The target is a DEAD/DEAH box helicase from Pseudomonadota, possibly a single domain of it.

Target sequence: MNLQRLDTLLQQYPSQGLIFLGDFLHAPESRTPETHAQLLAWRRRHRLLEITLIRGNHDRRAGDPPVELGITVVPEPLLLGPFALQHEPEPHPTHHVLAGHLHPAFRLHGRGRQSLRLPCFCIGERVSLLPAFGSFTGMMDISAGVAQRLYVTGQGSVWQVR

Starting nanobody, numbered sequentially along the chain: QVQLVESGGGLVQAGGSLRLSCAASGFIFSSSIMWWYRQAPGKEREWVAAIILGSGSTWYADSVKGRFTISRDNAKNTVYLQMNSLKPEDTAVYYCNVLQFPGPGLLADYWGQGTQVTVSA

Backbone model:
């Protein structure tokens, strides 16, 4: 669970509201009593923060966060001006999609033919893909030709590859 | 800490023009979306224009399309709203907003304090 990383980001980028595009409680093992207690403690430290989770069309309500966390859960799409915020990377007829379901990645090659897998942010013509937050359960390699512009995030930096 | 400061509001006659500025301080990712919203008295806040800072892609609400132009100066961390052919119904407090992606799968937004625009008949 990446609560410490989230706290570091919130210290660096204080905010009144957070919107999760899926993956907040990603797997059954993330719903243990220990994880629940950690989430409650975290929520108490941030009790004024408005949190919204966008539930994907494949997800059921039984997978929603516990109500004690005070997280507003909405089905996709959440329309925000010209954008559609979705868990799934499906095009929308009238809105530019921001989706968080896929784990886009770009490999950086180092010495000795070793490579690093880094989360990336892919801006496409109709759909933009956001890297998943939390544990990495699988990564899809996306060539640089799939998006108009790629941003590879690492260690608090954003790099433009294309 | 991200802070947004709007400026350039004022009183203008119908048909006139104004240019609003939103200066951002703090760390802003080039993938961030910056917005102009407005709120007229007694109405809900509505979006007006949006820009993705890195790509320069823009969107406009139908009520302002063709009259307003959003633009950016990334070197100054500043976004502009050029408002032409102003109408009395454009009277509102105009707010700058940045929607950031501070981590994978996470969005966070920040608001400025607003600048008043008044368009007289």

Nothing here was measured in a lab: the structures are computed, and each effect is judged from the predicted interface.

## Round 1: positions 105, 106, 107

The starting nanobody is the reference. Its CDR3 takes three substitutions: glycine 105 to proline, leucine 106 to isoleucine and leucine 107 to glutamate. Gly105 and Leu107 form backbone hydrogen bonds with target Pro131 and Ile19, respectively. Leu106 touches target Phe20, and Leu107 touches target Leu21, Leu85 and Leu130.

Predicted affinity is far lower, and the model cannot place the nanobody reliably. Proline lacks a backbone NH and glutamate brings charge among leucines, so either could be responsible.

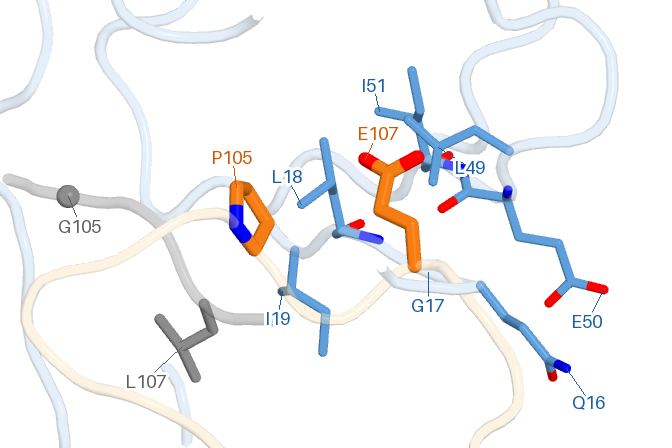
Pro105 and Glu107 overlaid on the reference pose near target Gln16 to Ile19, with old side chains gray, new ones orange and target residues blue. In every panel, a dashed line is a polar contact in that particular model; the text follows the consensus of the predictions, so the two can differ.

## Round 2: positions 50, 55, 102

Alanine 50 goes to glycine, serine 55 to valine and proline 102 to glutamate. In CDR2, Ala50 grazes target Pro82 and Phe83, and Ser55 grazes target Arg149 and Tyr151. Pro102 rests against target Tyr13.

The variant scores far below the reference, with no dependable pose. Charge beside an aromatic ring may be costly, though the three effects cannot be separated.

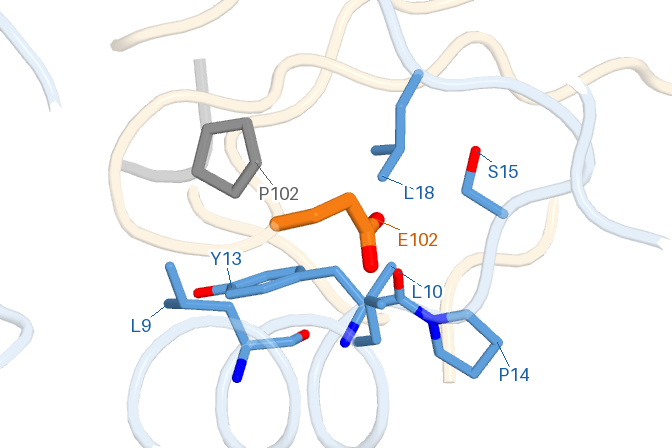
Glu102 overlaid on the reference pose near target Leu9, Leu10 and Tyr13.

## Round 3: positions 52, 101, 107

Isoleucine 52 becomes phenylalanine, phenylalanine 101 becomes methionine and leucine 107 becomes proline. Ile52 contacts target Phe83, Phe101 contacts target Phe121 and Leu130, and Leu107 pairs with the backbone of target Ile19.

This design is predicted to bind much more weakly, and its placement is uncertain. Proline could disrupt that backbone pairing, although the other substitutions may contribute.

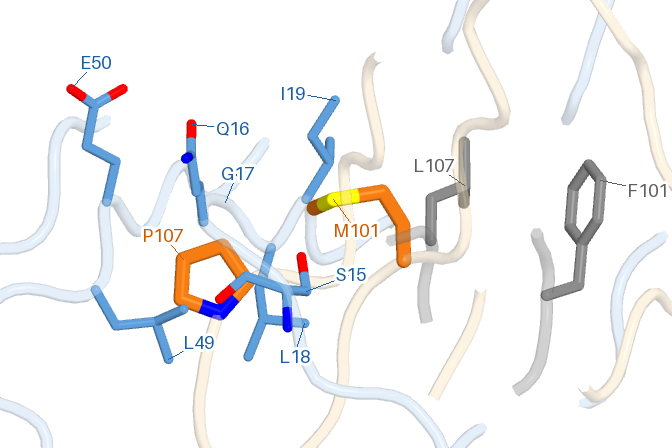
Pro107 and Met101 overlaid on the reference pose, with target Ser15 to Ile19.

## Round 4: positions 55, 106, 107

The substitutions are serine 55 to tyrosine, leucine 106 to asparagine and leucine 107 to methionine. Ser55 only brushes the target, while the leucines cover hydrophobic residues including target Phe20 and Leu85.

The set is computed to be strongly unfavorable and yields no trustworthy complex. A polar amide against target Phe20 is one plausible cause.

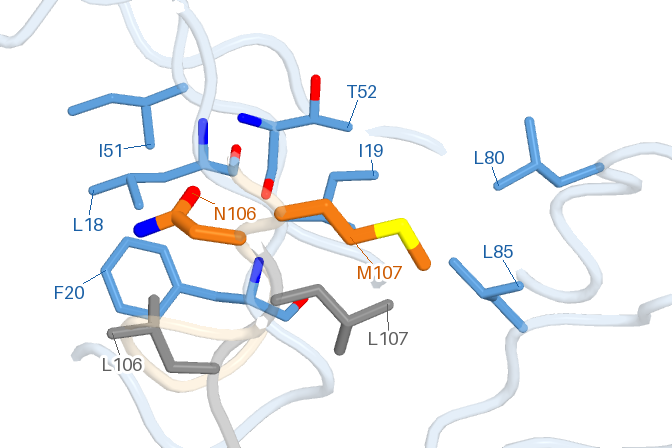
Met107 and Asn106 overlaid on the reference pose near target Ile19, Phe20 and Leu85.

## Round 5: position 33

In CDR1, isoleucine 33, which touches target Phe83, goes to valine.

Predicted affinity is higher, and this becomes the reference. Val33 keeps the contact, but the pose shifts. Binder Phe29 reaches target Phe133, and binder Ser31 touches target Pro131 and hydrogen bonds to its backbone, while binder Phe101 loses target Phe121. Being one carbon smaller probably lets the nanobody settle differently.

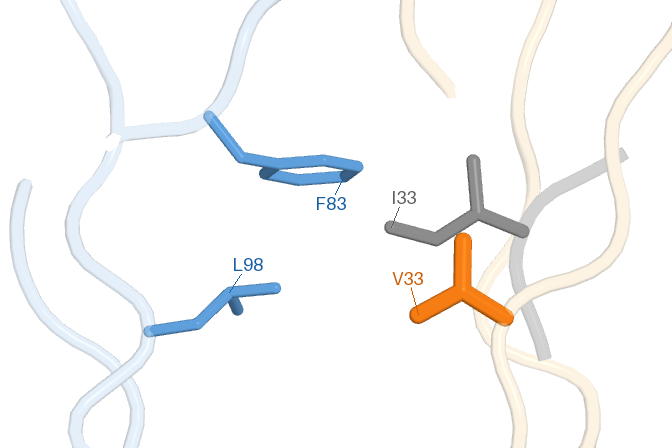
Isoleucine 33 to valine, with target Phe83 and Leu98.

## Round 6: position 29

Phenylalanine 29, lying against target Tyr13 and Phe133, becomes asparagine.

This alone is expected to hurt badly, leaving no reliable pose. A small polar amide presumably cannot replace a ring between two aromatic partners.

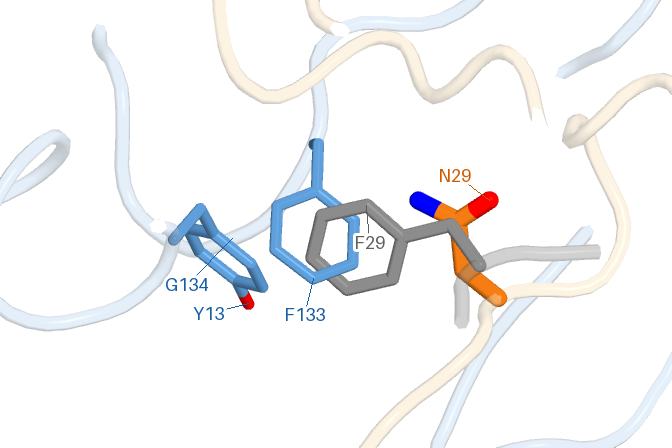
Phenylalanine 29 to asparagine, with target Tyr13, Phe133 and Gly134.

## Round 7: position 99

Leucine 99, a CDR3 residue in marginal contact with target Leu80, goes to arginine.

Predicted affinity drops sharply and the docking becomes uncertain. So light a contact hardly explains this, but a long charged side chain may fit poorly in hydrophobic surroundings.

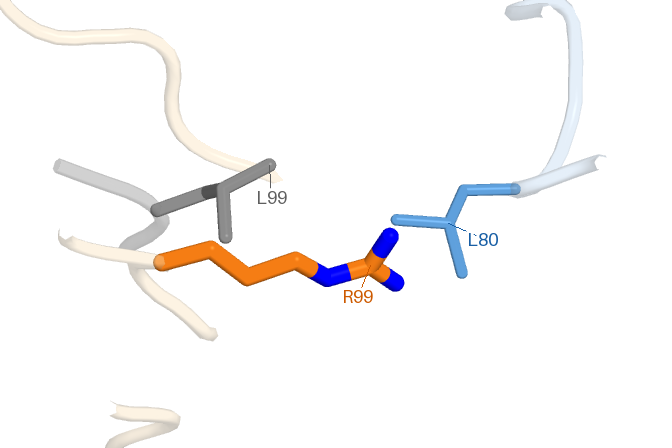
Arg99 overlaid on the reference pose beside target Leu80.

## Round 8: position 59

Tryptophan 59 becomes tyrosine. The CDR2 tryptophan spans target Pro82, Phe83 and His96.

The variant scores far below the reference and cannot be placed with confidence. Aromatic character seems insufficient here, and covering the patch may take the larger indole ring.

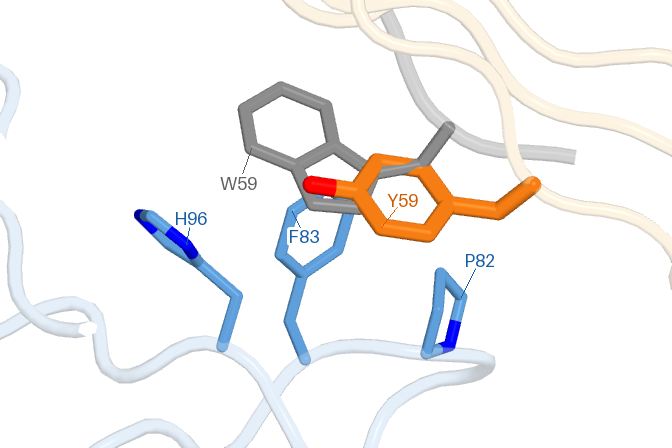
Tryptophan 59 to tyrosine, with target Pro82, Phe83 and His96.

## Round 9: positions 29, 55, 106

Phenylalanine 29 goes to tyrosine, serine 55 to arginine and leucine 106 to isoleucine. Phe29 meets target Tyr13 and Phe133, Ser55 now meets target Ile123 and Tyr151, and Leu106 meets target Leu18 and Phe20.

Binding is predicted to be much weaker, without a credible pose. Arginine may crowd the small serine's site, but neither conservative substitution is cleared.

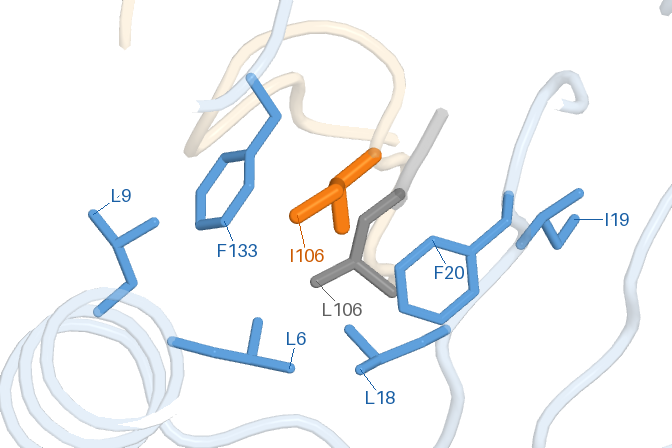
Leucine 106 to isoleucine, with target Leu9, Leu18 and Phe20.

## Round 10: position 103

Glycine 103, in faint contact with target Ala132 and Phe133, becomes phenylalanine.

The design is predicted to bind more tightly and takes over as the reference. The new ring reaches target Arg5, Leu9 and Phe24, probably burying surface that glycine leaves uncovered.

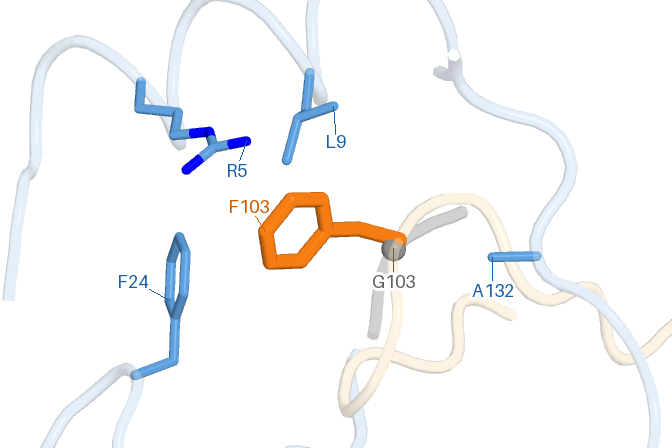
Glycine 103 to phenylalanine, with target Arg5, Leu9, Phe24 and Ala132.

## Round 11: positions 27, 29, 55

Phenylalanine 27 goes to tyrosine, phenylalanine 29 to arginine and serine 55 to tyrosine. Phe27 skims target Tyr13, Phe29 contacts target Tyr13 and Phe133, and Ser55 contacts target Ile123 and Tyr151.

Predicted affinity is far lower, with the pose unresolved. Losing Phe29 is a likely cause given round 6, though bulk at 55 may add to it.

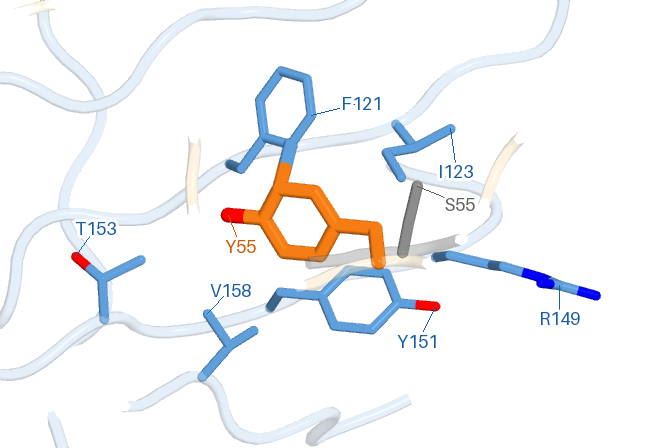
Serine 55 to tyrosine, with target Ile123, Arg149 and Tyr151.

## Round 12: positions 101, 102, 106

Phenylalanine 101 becomes tryptophan, proline 102 becomes serine and leucine 106 becomes valine. Phe101 touches target Leu130, Pro102 touches target Tyr13 and Phe133, and their backbones bond to target Phe133 and Gly134, respectively. Leu106 touches target Leu18 and Phe20.

Predicted affinity is essentially unchanged, so the reference stays. Trp101 keeps its contacts and adds target Leu21, Gly100 and Ala132. Ser102 trades its contacts for target Leu9, and Val106 retains only target Phe20. Gains and losses may cancel. Evidently neither Pro102 nor Leu106 is indispensable.

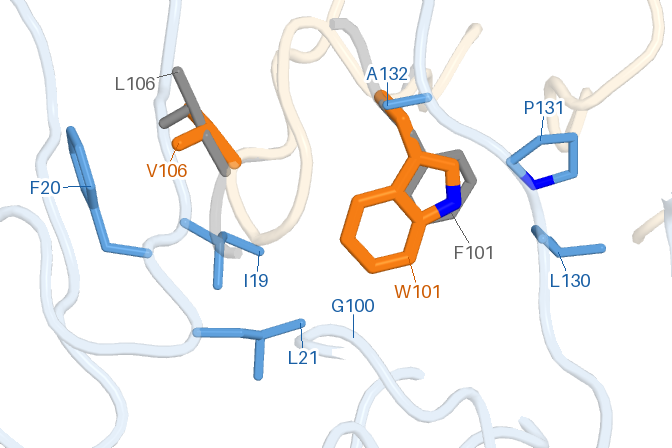
Trp101 and Val106, with target Phe20, Leu21, Leu130 and Ala132.

## Round 13: position 52

Isoleucine 52, now against target Phe121, goes to aspartate.

The substitution is computed to be highly unfavorable, and no convincing complex emerges. Burying a carboxylate against that ring likely costs hydration with nothing in return.

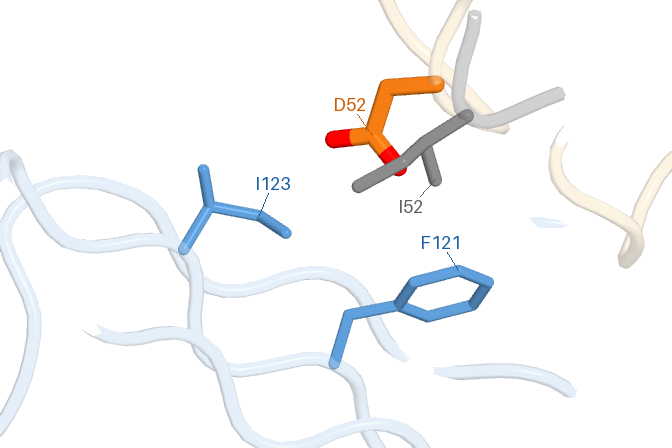
Asp52 overlaid on the reference pose near target Phe121 and Ile123.

## Round 14: positions 29, 103, 107

Phenylalanine 29 becomes proline, phenylalanine 103 becomes alanine and leucine 107 becomes glutamate. Phe29 contacts target Tyr13 and Phe133, and Phe103 contacts target Arg5, Leu9 and Phe24. Leu107 touches target Leu85 and pairs with target Ile19.

The variant scores far below the reference and has no settled pose. Removing three hydrophobic contacts together probably explains it.

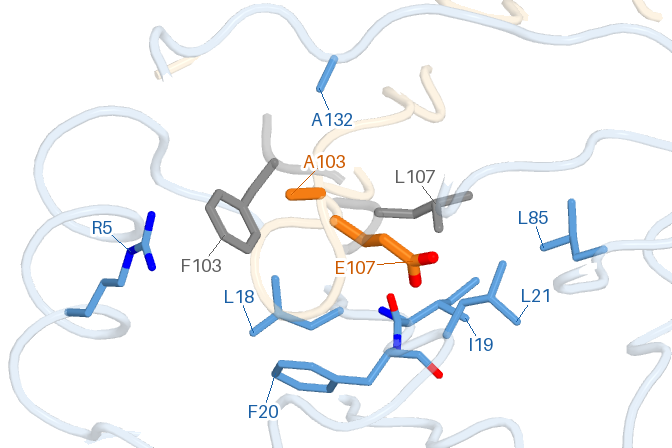
Ala103 and Glu107 overlaid on the reference pose, with target Arg5, Ile19 and Leu85.

## Round 15: positions 57, 108, 109

Serine 57 goes to arginine, alanine 108 to leucine and aspartate 109 to leucine. Ser57 hydrogen bonds to target Arg149, Ala108 grazes target Ser15, Gly17 and Leu18, and Asp109 hydrogen bonds to the backbone of target Gln16 and Gly17.

The combination is expected to help and becomes the reference. Arg57 lies against target Glu125 and bonds to the backbone there and at Gly124. Leu108 covers target Tyr13 and Ser15, while Leu109 keeps the backbone pairing and rests on target Gly17 and Ile19. Elsewhere, binder Leu99 gains target Leu85, and binder Trp35 loses target Gly81 to Phe83. Extra burial and charge complementarity could both contribute, but no substitution is isolated.

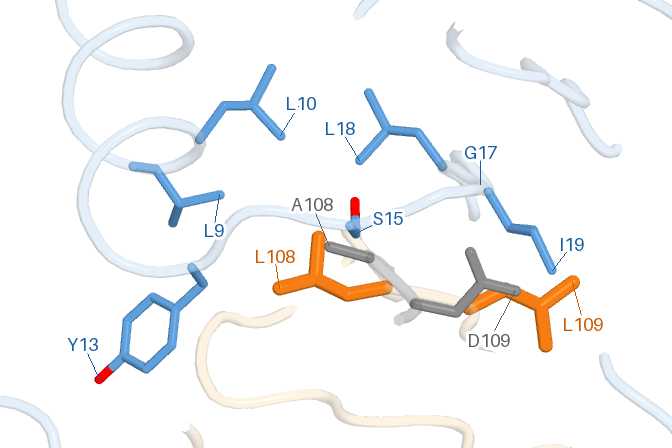
Leu109 and Leu108, with target Tyr13, Ser15, Gly17 and Ile19.

## What the target wants

The best design carries Val33, Arg57, Phe103, Leu108 and Leu109. It is predicted to bind far more tightly than the start, with a confidently modelled interface.

Final sequence: QVQLVESGGGLVQAGGSLRLSCAASGFIFSSSVMWWYRQAPGKEREWVAAIILGSGRTWYADSVKGRFTISRDNAKNTVYLQMNSLKPEDTAVYYCNVLQFPFPGLLLLYWGQGTQVTVSA

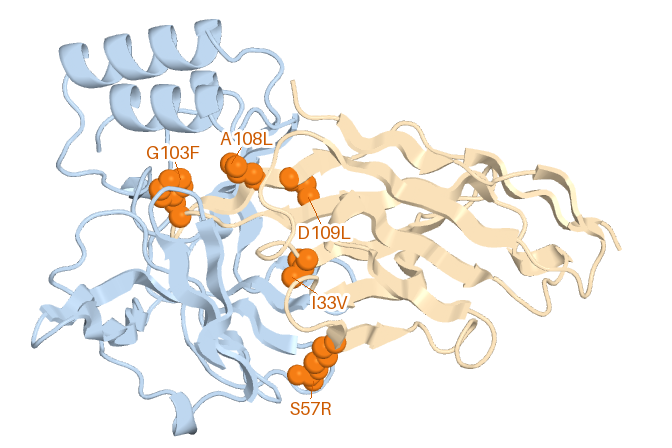
The final complex, target pale blue and binder pale orange, with side chains that differ from the start as orange spheres.

The predictions favor a largely hydrophobic CDR3 whose backbone, at 105, 107, 109 and framework position 111, pairs with the target's Gln16 to Leu21 stretch. They favor aromatics at binder 101 and 103, facing target Leu130 and Leu9, and aliphatic side chains at 99 and 106 to 109. Around target Phe83 they prefer binder Val33 and Trp59, with Ile52 against target Phe121 and Ile123. Arg57 appears to suit target Glu125.

The predictions argue against charge at binder 52 or 99, a smaller ring at 59, and replacing Phe29, although its contacts fade in the final model. Proline in the paired backbone, glutamate at 107 and larger residues at 55 also look risky, but these are only tested alongside other substitutions.